Student: The target is a bacterial type II toxin-antitoxin system mRNA interferase toxin of the RelE/StbE family: MIVSFQHRGLEEYFKTGSKRGIQPQHANKLSRVLSVLDQATTIEPILRIPGYRAHELVGDRKGFWSVRITGNWRVIFRFVGEDVELVDYLDYH

The starting binder is this nanobody: QVQLQESGGGLVQAGGSLRLSCTTSGFTLSNYRNSWFRQAPGEEREFVGAIMLSGRSKYYADSVKGRFTISRDNAKNTFYLQMNSLKTEDTAVYYCAARPFFPEPGEDKGYWGQGTQVTVSS

Folding the sequences together gives this model.
Amino acid sequence: MIVSFQHRGLEEYFKTGSKRGIQPQHANKLSRVLSVLDQATTIEPILRIPGYRAHELVGDRKGFWSVRITGNWRVIFRFVGEDVELVDYLDYH
Amino acid sequence: QVQLQESGGGLVQAGGSLRLSCTTSGFTLSNYRNSWFRQAPGEEREFVGAIMLSGRSKYYADSVKGRFTISRDNAKNTFYLQMNSLKTEDTAVYYCAARPFFPEPGEDKGYWGQGTQVTVSS
């Protein structure tokens, strides 16, 4: 399950469905990604999802994973045991 | 037609317990965020907690963690808020809400109950 977020707007969207802190056009994709993250226990099924462009980050972010939303927007997260933590949502410019 | 109706509100002494029910129709509970909110007079509506998807994912406001528990019975189309160790600051109108987890394009509103009064006296 998802146990923590770094992005308050994404957390609010996940918990309540309020779009006020996210790009509204991303809502459907974010729901799909968040549902996958909430059910996931390992990265392996996520790596196989077409279009996610899932990959591990490097350097100081090793152990964090990135999933593409659209354009330069990403969801970033890390596993802690079988849970997902520190879920973030950001634009890579 | 989607409908939500709260029940179980009332007057209770501080330290007491109440169980609220949200009876629903017109949708599948597991496809929605099933949430509780509350509003005291002159205050903004406050998120209390939510249960979603498989029912394993439960989230609470910091002000109620350890005291309130959300549960769901999909067969009865009902979800609940168990409120323990009630405090006077828990006095509010409590609303149940449902919002689709997978919204259709242009869908930006959820469904709300009418509210039920909870009053915690000292």

Tutor: All structures and binding effects here are computed predictions, not measurements.

Student: Do R to N at position 56 and F to G at position 102 make the binder less effective?

Tutor: Yes, far less effective in the prediction. Binder R56, in CDR2, only grazes target M1, while F102, in CDR3, rests against the target's helical S31, R32 and S35. The candidate has no reliable pose, but glycine presumably forfeits that packing. The starting design remains the template, our running best.

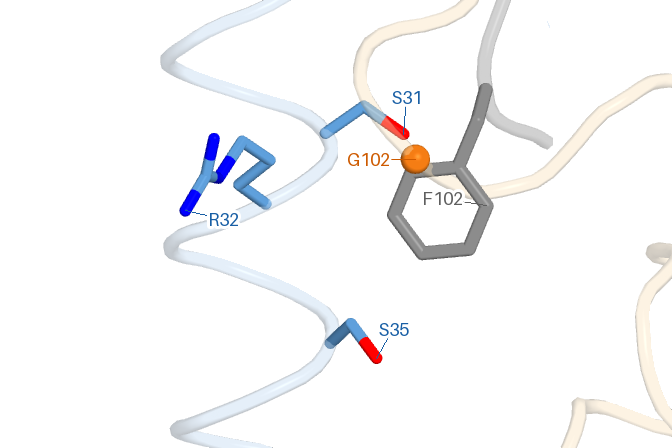
F to G at position 102, with the old side chain gray, the new residue orange and target S31, R32 and S35 blue. Throughout, dashed lines are the polar contacts of just the one model drawn; some don't hold up in repeat predictions, and the text doesn't count them.

Student: How would you classify the effect of R to Y at position 56 with D to E at position 108?

Tutor: Predicted binding is greatly decreased. Binder R56 and CDR3's D108 only brush target M1 and K19, respectively, and the candidate's placement is uncertain, so the contacts don't explain the drop.

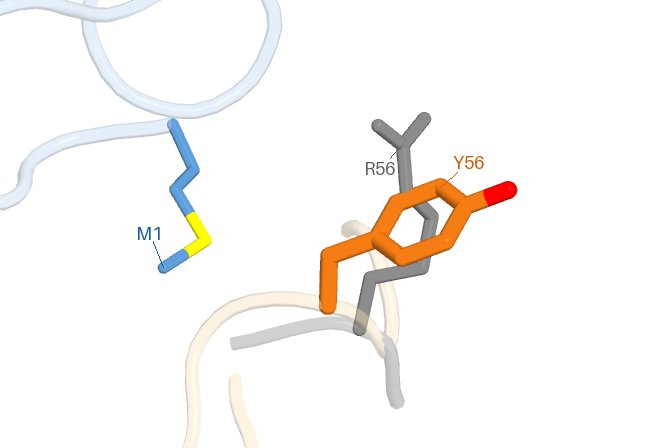
R to Y at position 56, beside target M1.

Student: What are M to G at position 52 and F to L at position 101 likely to do?

Tutor: They are expected to diminish binding sharply. Binder M52, in CDR2, lies against target F14 and K15. In CDR3, F101 touches target F14, S31 and S35, and its backbone hydrogen-bonds to S31. No dependable pose emerges, perhaps because both substitutions reduce the cover over target F14.

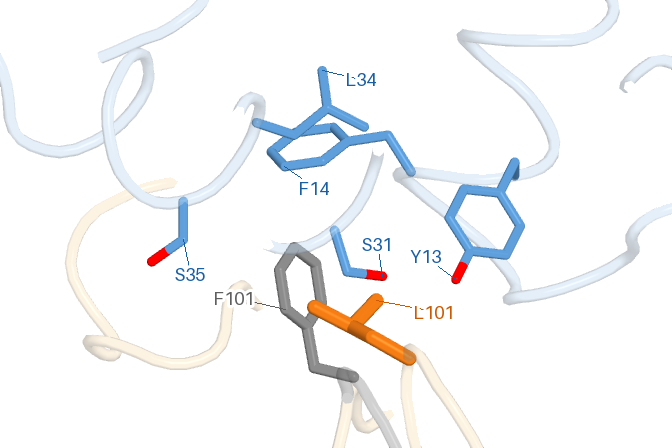
F to L at position 101, overlaid on the template's pose near target F14, S31 and S35.

Student: Are M to L at position 52 and R to L at position 99 bad news for binding?

Tutor: No, the prediction is good news, and this candidate becomes the template. Binder L52 keeps target F14 but lets go of K15. In CDR3, L99 packs against target T16, replacing arginine's hydrogen bond to that residue's backbone and its contact with G17. Binder P103 also gains target A27 and N28. Leucine may suit the hydrophobic ring of F14, though neither substitution can be credited alone.

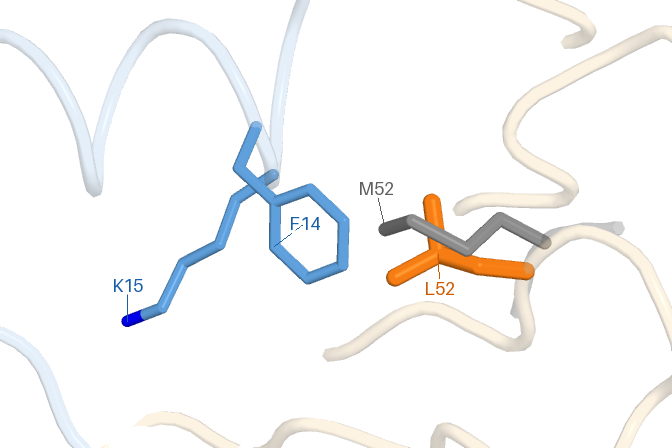
M to L at position 52, beside target F14 and K15.

Student: Do R to T at position 56 and F to K at position 101 reduce binding?

Tutor: Yes, modelled binding falls steeply, so the template stays. Binder R56 merely skims target M1, D38 and Q39, whereas F101 sits against target F14 and the helix at S31 and S35. Lysine's charge may be unwelcome there, although the new contacts are uncertain.

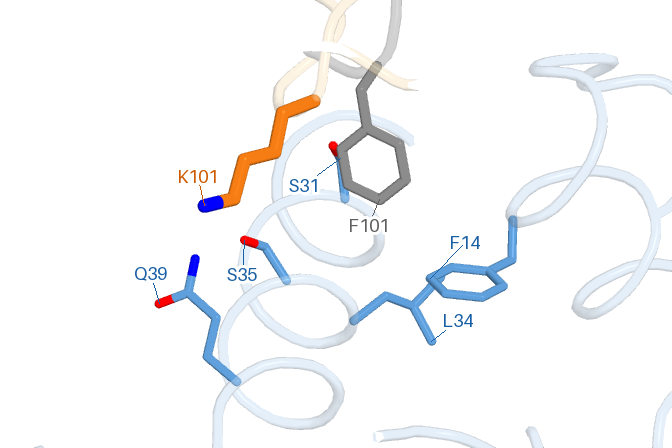
F to K at position 101, near target F14, S31, S35 and Q39.

Student: Are L to A at position 53 and F to L at position 101 deleterious?

Tutor: Yes, they are predicted to be strongly deleterious. Binder L53, in CDR2, meets target S35 and D38, next to where F101 sits. The candidate cannot be placed confidently; shrinking both side chains plausibly leaves that helix poorly covered.

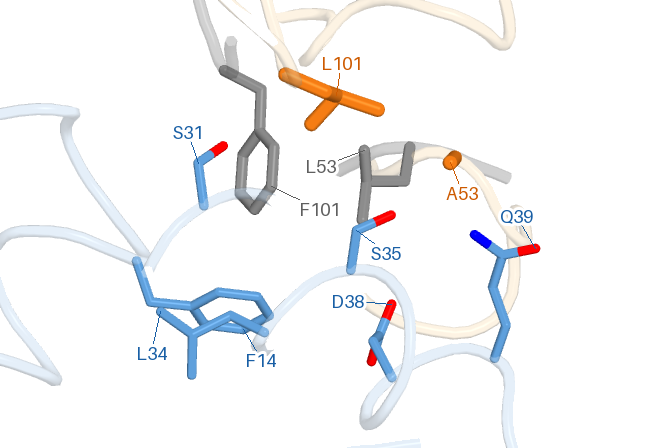
L to A at position 53 and F to L at position 101, near target F14, S31, S35 and D38.

Student: Do A to D at position 50 and D to F at position 108 render the binder less effective?

Tutor: Yes, much less effective, as computed. In this template, binder D108 forms a salt bridge with target K19, which phenylalanine cannot make. Binder A50, in CDR2, hardly reaches target K15, and aspartate may be difficult to accommodate there. No trustworthy pose settles either idea.

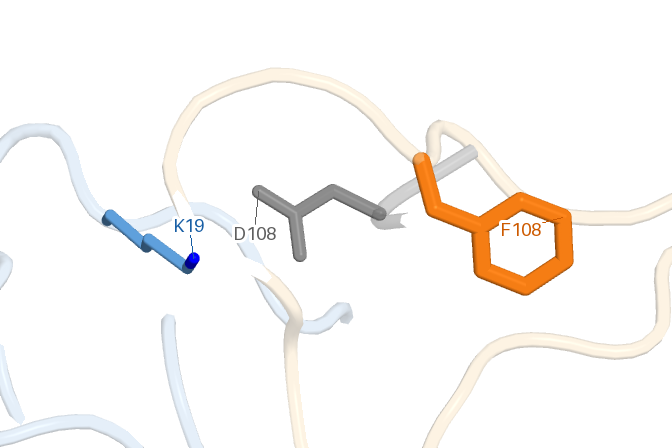
D to F at position 108, overlaid on the template's pose beside target K19.

Student: Is binding increased, decreased or unchanged by Y to E at position 59 with F to L at position 101?

Tutor: Greatly decreased, the prediction says. Binder Y59, in CDR2, hydrogen-bonds to the backbone of target I2 and leans on F14 and K15. The new arrangement is unresolved, but losing two aromatic neighbors of target F14 could be costly.

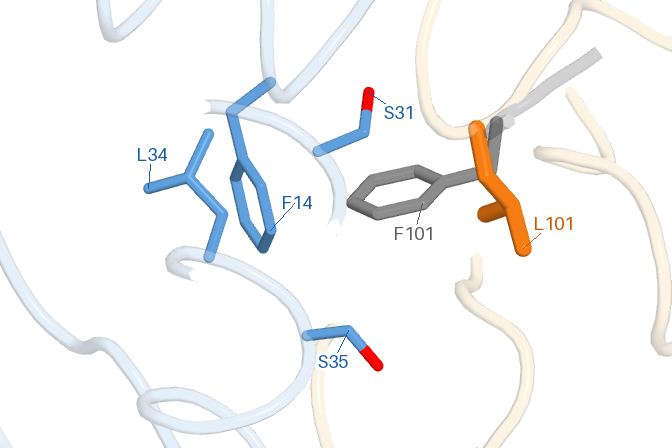
F to L at position 101, overlaid on the template's pose near target F14, S31, L34 and S35.

Student: What are L to Y at position 52 and F to W at position 101 likely to do?

Tutor: They are expected to weaken binding severely. Binder L52 and F101 both touch target F14, and no convincing pose survives their enlargement. Crowding is a possible cause, since an aromatic ring still has to fit.

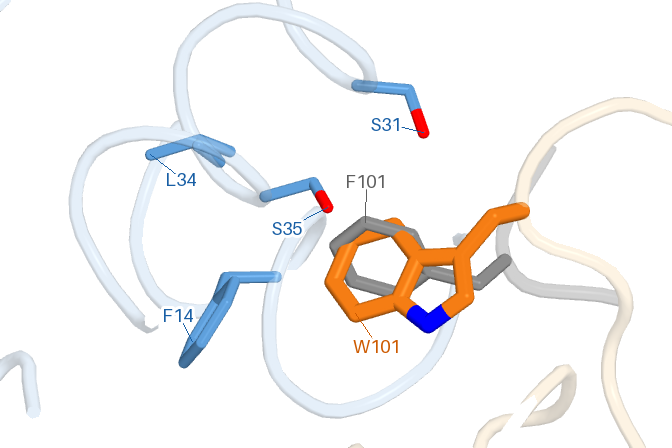
F to W at position 101, near target F14, S31, L34 and S35.

Student: Is it bad news to combine L to T at position 99 with F to L at position 101?

Tutor: Yes, very bad news for predicted binding. Binder L99 contacts target T16, while F101 spans target F14, S31 and S35. Threonine is smaller and leucine lacks a flat ring, so both patches may loosen, though the candidate's placement is unclear.

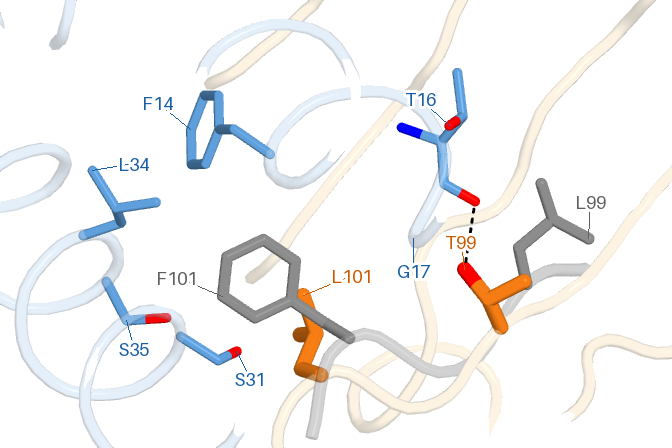
L to T at position 99 and F to L at position 101, near target F14, T16, S31 and S35.

Student: Do Y to K at position 59 and L to T at position 99 reduce binding?

Tutor: Yes, computed binding drops a long way. Binder Y59 engages target I2, F14 and K15, and L99 touches target T16. Without a reliable new pose, one inference is that lysine sacrifices ring packing while bringing positive charge near target K15.

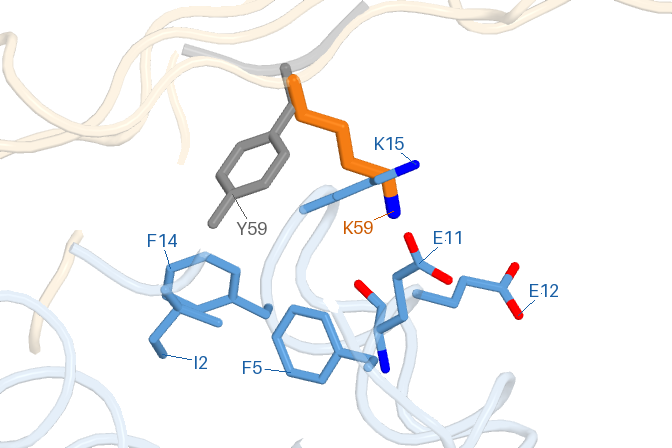
Y to K at position 59, overlaid on the template's pose near target I2, F14 and K15.

Student: Are Y to W at position 59 and L to R at position 99 deleterious?

Tutor: No, they are predicted to be advantageous, and both enter the template. Binder W59 loses tyrosine's hydrogen bond but packs against target I2, V3 and F5 as well as F14 and K15. The restored R99 again bonds to the backbone of target T16 and touches G17. Elsewhere, binder L53 gains target F14 and binder F102 gains target R32, while binder S57 loses a hydrogen bond to target D38 and P103 leaves target A27 and N28. The broad indole plausibly suits this largely hydrophobic patch, but arginine may contribute too.

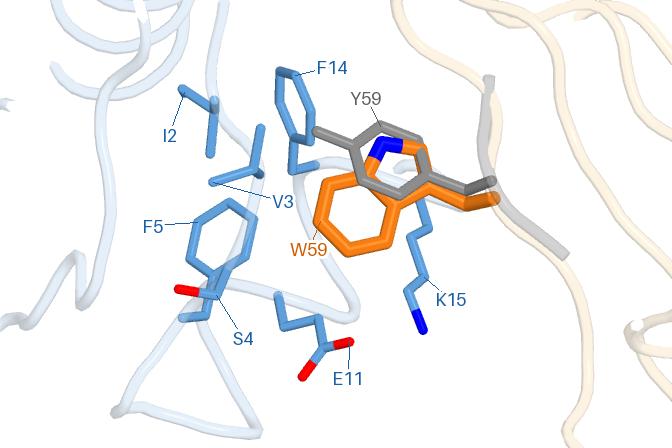
Y to W at position 59, near target I2, V3, F5, F14 and K15.

Student: Do R to N at position 56 and F to N at position 101 make the binder less effective?

Tutor: Yes, far less effective in the model. Binder position 56 still just grazes target M1. Binder N101 makes backbone hydrogen bonds to target S31 and S35, but the ring's packing against F14, S31, L34 and S35 disappears. Other contacts shift, with binder W59 losing target I2, for example. The added hydrogen bonding apparently cannot compensate.

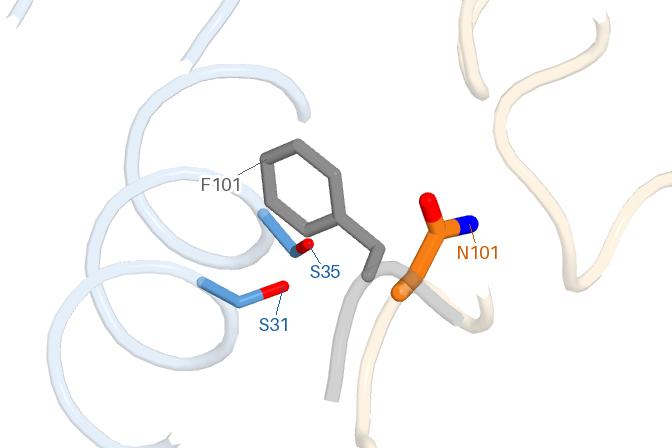
F to N at position 101, with the template overlaid on the new pose near target S31 and S35.

Student: How would you classify R to I at position 33 with S to W at position 57?

Tutor: As a large decrease in predicted binding. Binder R33, in CDR1, hydrogen-bonds to the backbones of target Y13 and F14 and lies along F14 through G17. Isoleucine's side chain cannot supply those bonds. Binder S57, in CDR2, lightly touches target M1, F14 and D38, and tryptophan might crowd them, but the pose is uncertain.

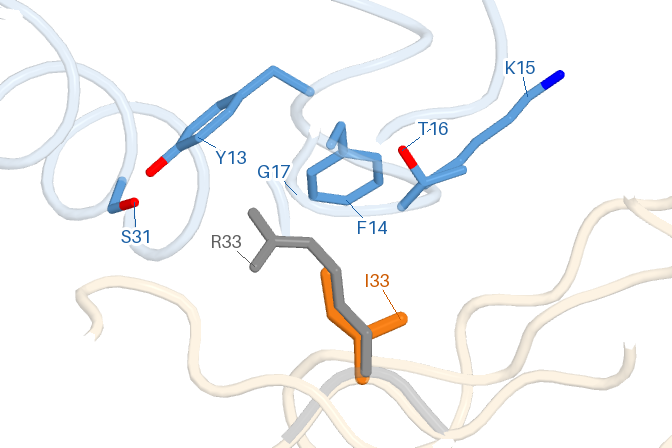
R to I at position 33, overlaid on the template's pose near target Y13 through G17.

Student: What are F to L at position 101 and D to E at position 108 likely to do?

Tutor: They are expected to diminish binding greatly. Binder F101 nestles against target F14, S31, L34 and S35, and D108 pairs with target K19. No credible pose results. Hydrophobicity and charge are preserved, so shape and reach may matter.

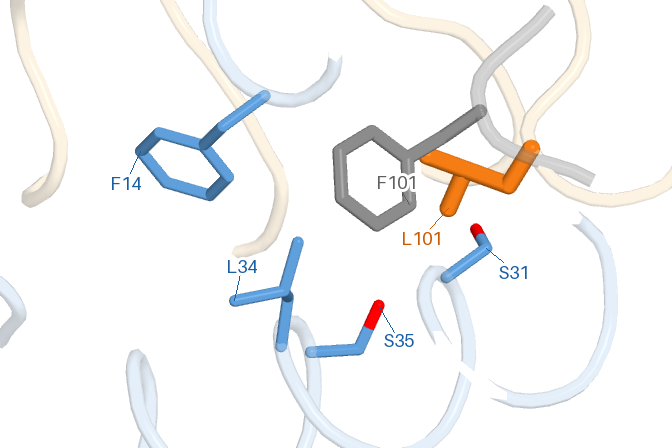
F to L at position 101, beside target F14, S31, L34 and S35.

Student: Are L to Y at position 53 and F to Y at position 102 bad news?

Tutor: No, they are good news for modelled binding, and the template takes both. Binder Y53 keeps target F14 and D38 and adds S35. Binder Y102 keeps target S31 and R32, trades S35 for N28, and hydrogen-bonds to the backbone of R32. Meanwhile, binder F101 stops packing against target F14 and S31. A ring with a hydroxyl may suit this polar helix face, though the two effects cannot be separated.

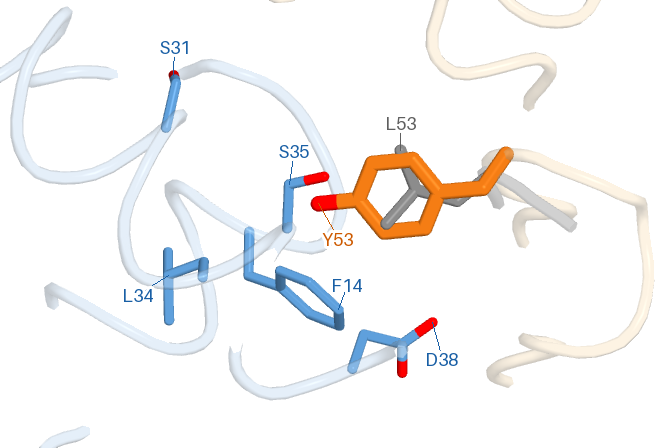
L to Y at position 53, near target F14, S35 and D38.

Student: Do S to K at position 57 and F to T at position 101 reduce binding?

Tutor: Yes, the predicted reduction is large. Binder S57 only brushes target M1, F14 and D38, and F101 now offers just a backbone hydrogen bond to target S31. With no dependable pose for the candidate, these contacts leave the loss unexplained.

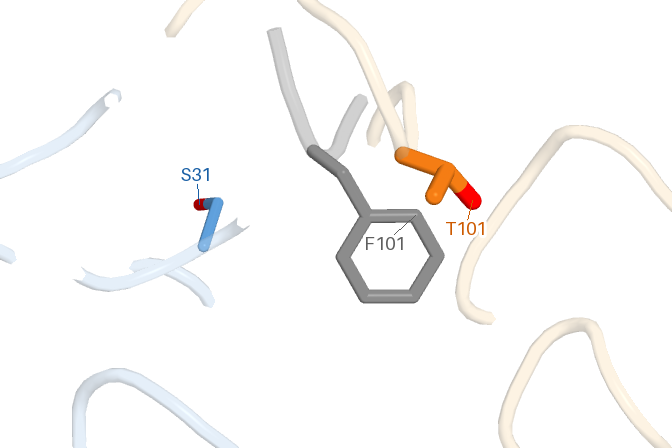
F to T at position 101, overlaid on the template's pose beside target S31.

Student: Are R to K at position 33 and Y to H at position 102 deleterious?

Tutor: Yes, highly deleterious in the prediction. Binder R33 bonds to the backbones of target Y13 and F14, which lysine may struggle to bridge without arginine's forked tip. Histidine is shorter than tyrosine and might miss the backbone of target R32. The new contacts themselves are unresolved.

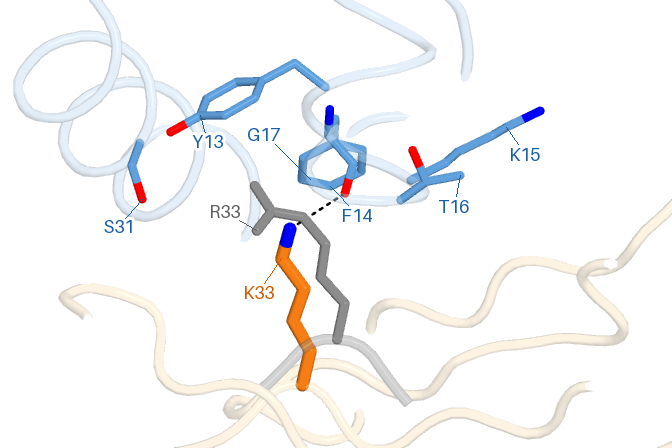
R to K at position 33, near target Y13 through G17.

Student: Do R to L at position 33 and W to M at position 59 render the binder less effective?

Tutor: Yes, it is computed to be far less effective. Leucine cannot reproduce arginine's hydrogen bonds to target Y13 and F14, and methionine offers less surface than tryptophan to target I2, V3, F5, F14 and K15. Either loss could matter, and the candidate has no clear placement.

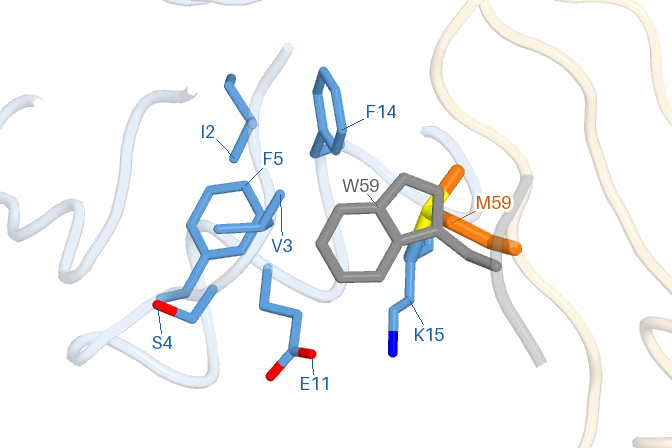
W to M at position 59, near target I2, V3, F5, F14 and K15.

Student: Which design comes out best overall?

Tutor: The template carrying M to L at position 52, L to Y at position 53, Y to W at position 59 and F to Y at position 102. Its predicted binding is far better than the starting design's, and its interface is confidently modelled.

Its sequence is: QVQLQESGGGLVQAGGSLRLSCTTSGFTLSNYRNSWFRQAPGEEREFVGAILYSGRSKWYADSVKGRFTISRDNAKNTFYLQMNSLKTEDTAVYYCAARPFYPEPGEDKGYWGQGTQVTVSS

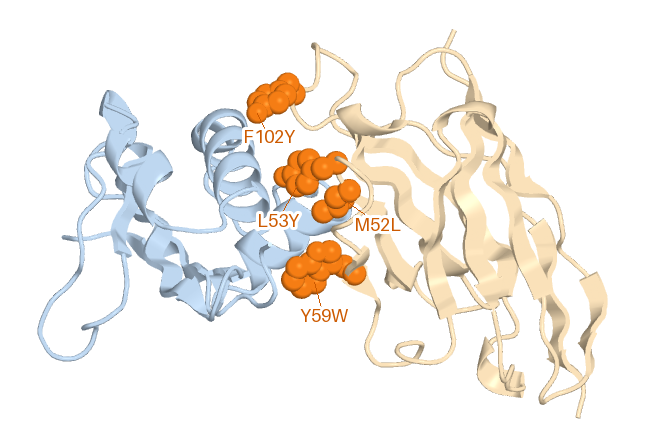
The final complex, with the target pale blue, the binder pale orange and side chains that differ from the start as orange spheres.

Student: So what does this target want from a binder?

Tutor: The predictions favor hydrophobic cover around target F14, with leucine at binder position 52 and a broad tryptophan at 59 that also reaches target I2, V3 and F5. Along the target helix from N28 to D38, they favor tyrosines at binder positions 53 and 102, with phenylalanine retained at 101.

The favored polar anchors are binder R33 and R99, bonding to the target backbone at Y13, F14 and T16, and binder D108, pairing with target K19. The binder's framework F37 and F47 add packing around target T16.

Because substitutions come in pairs, individual blame is uncertain. Still, every candidate that replaces binder R33, F101 or D108 fares far worse. The predictions also discourage charge at position 59 and very small residues at 52, 53 or 102.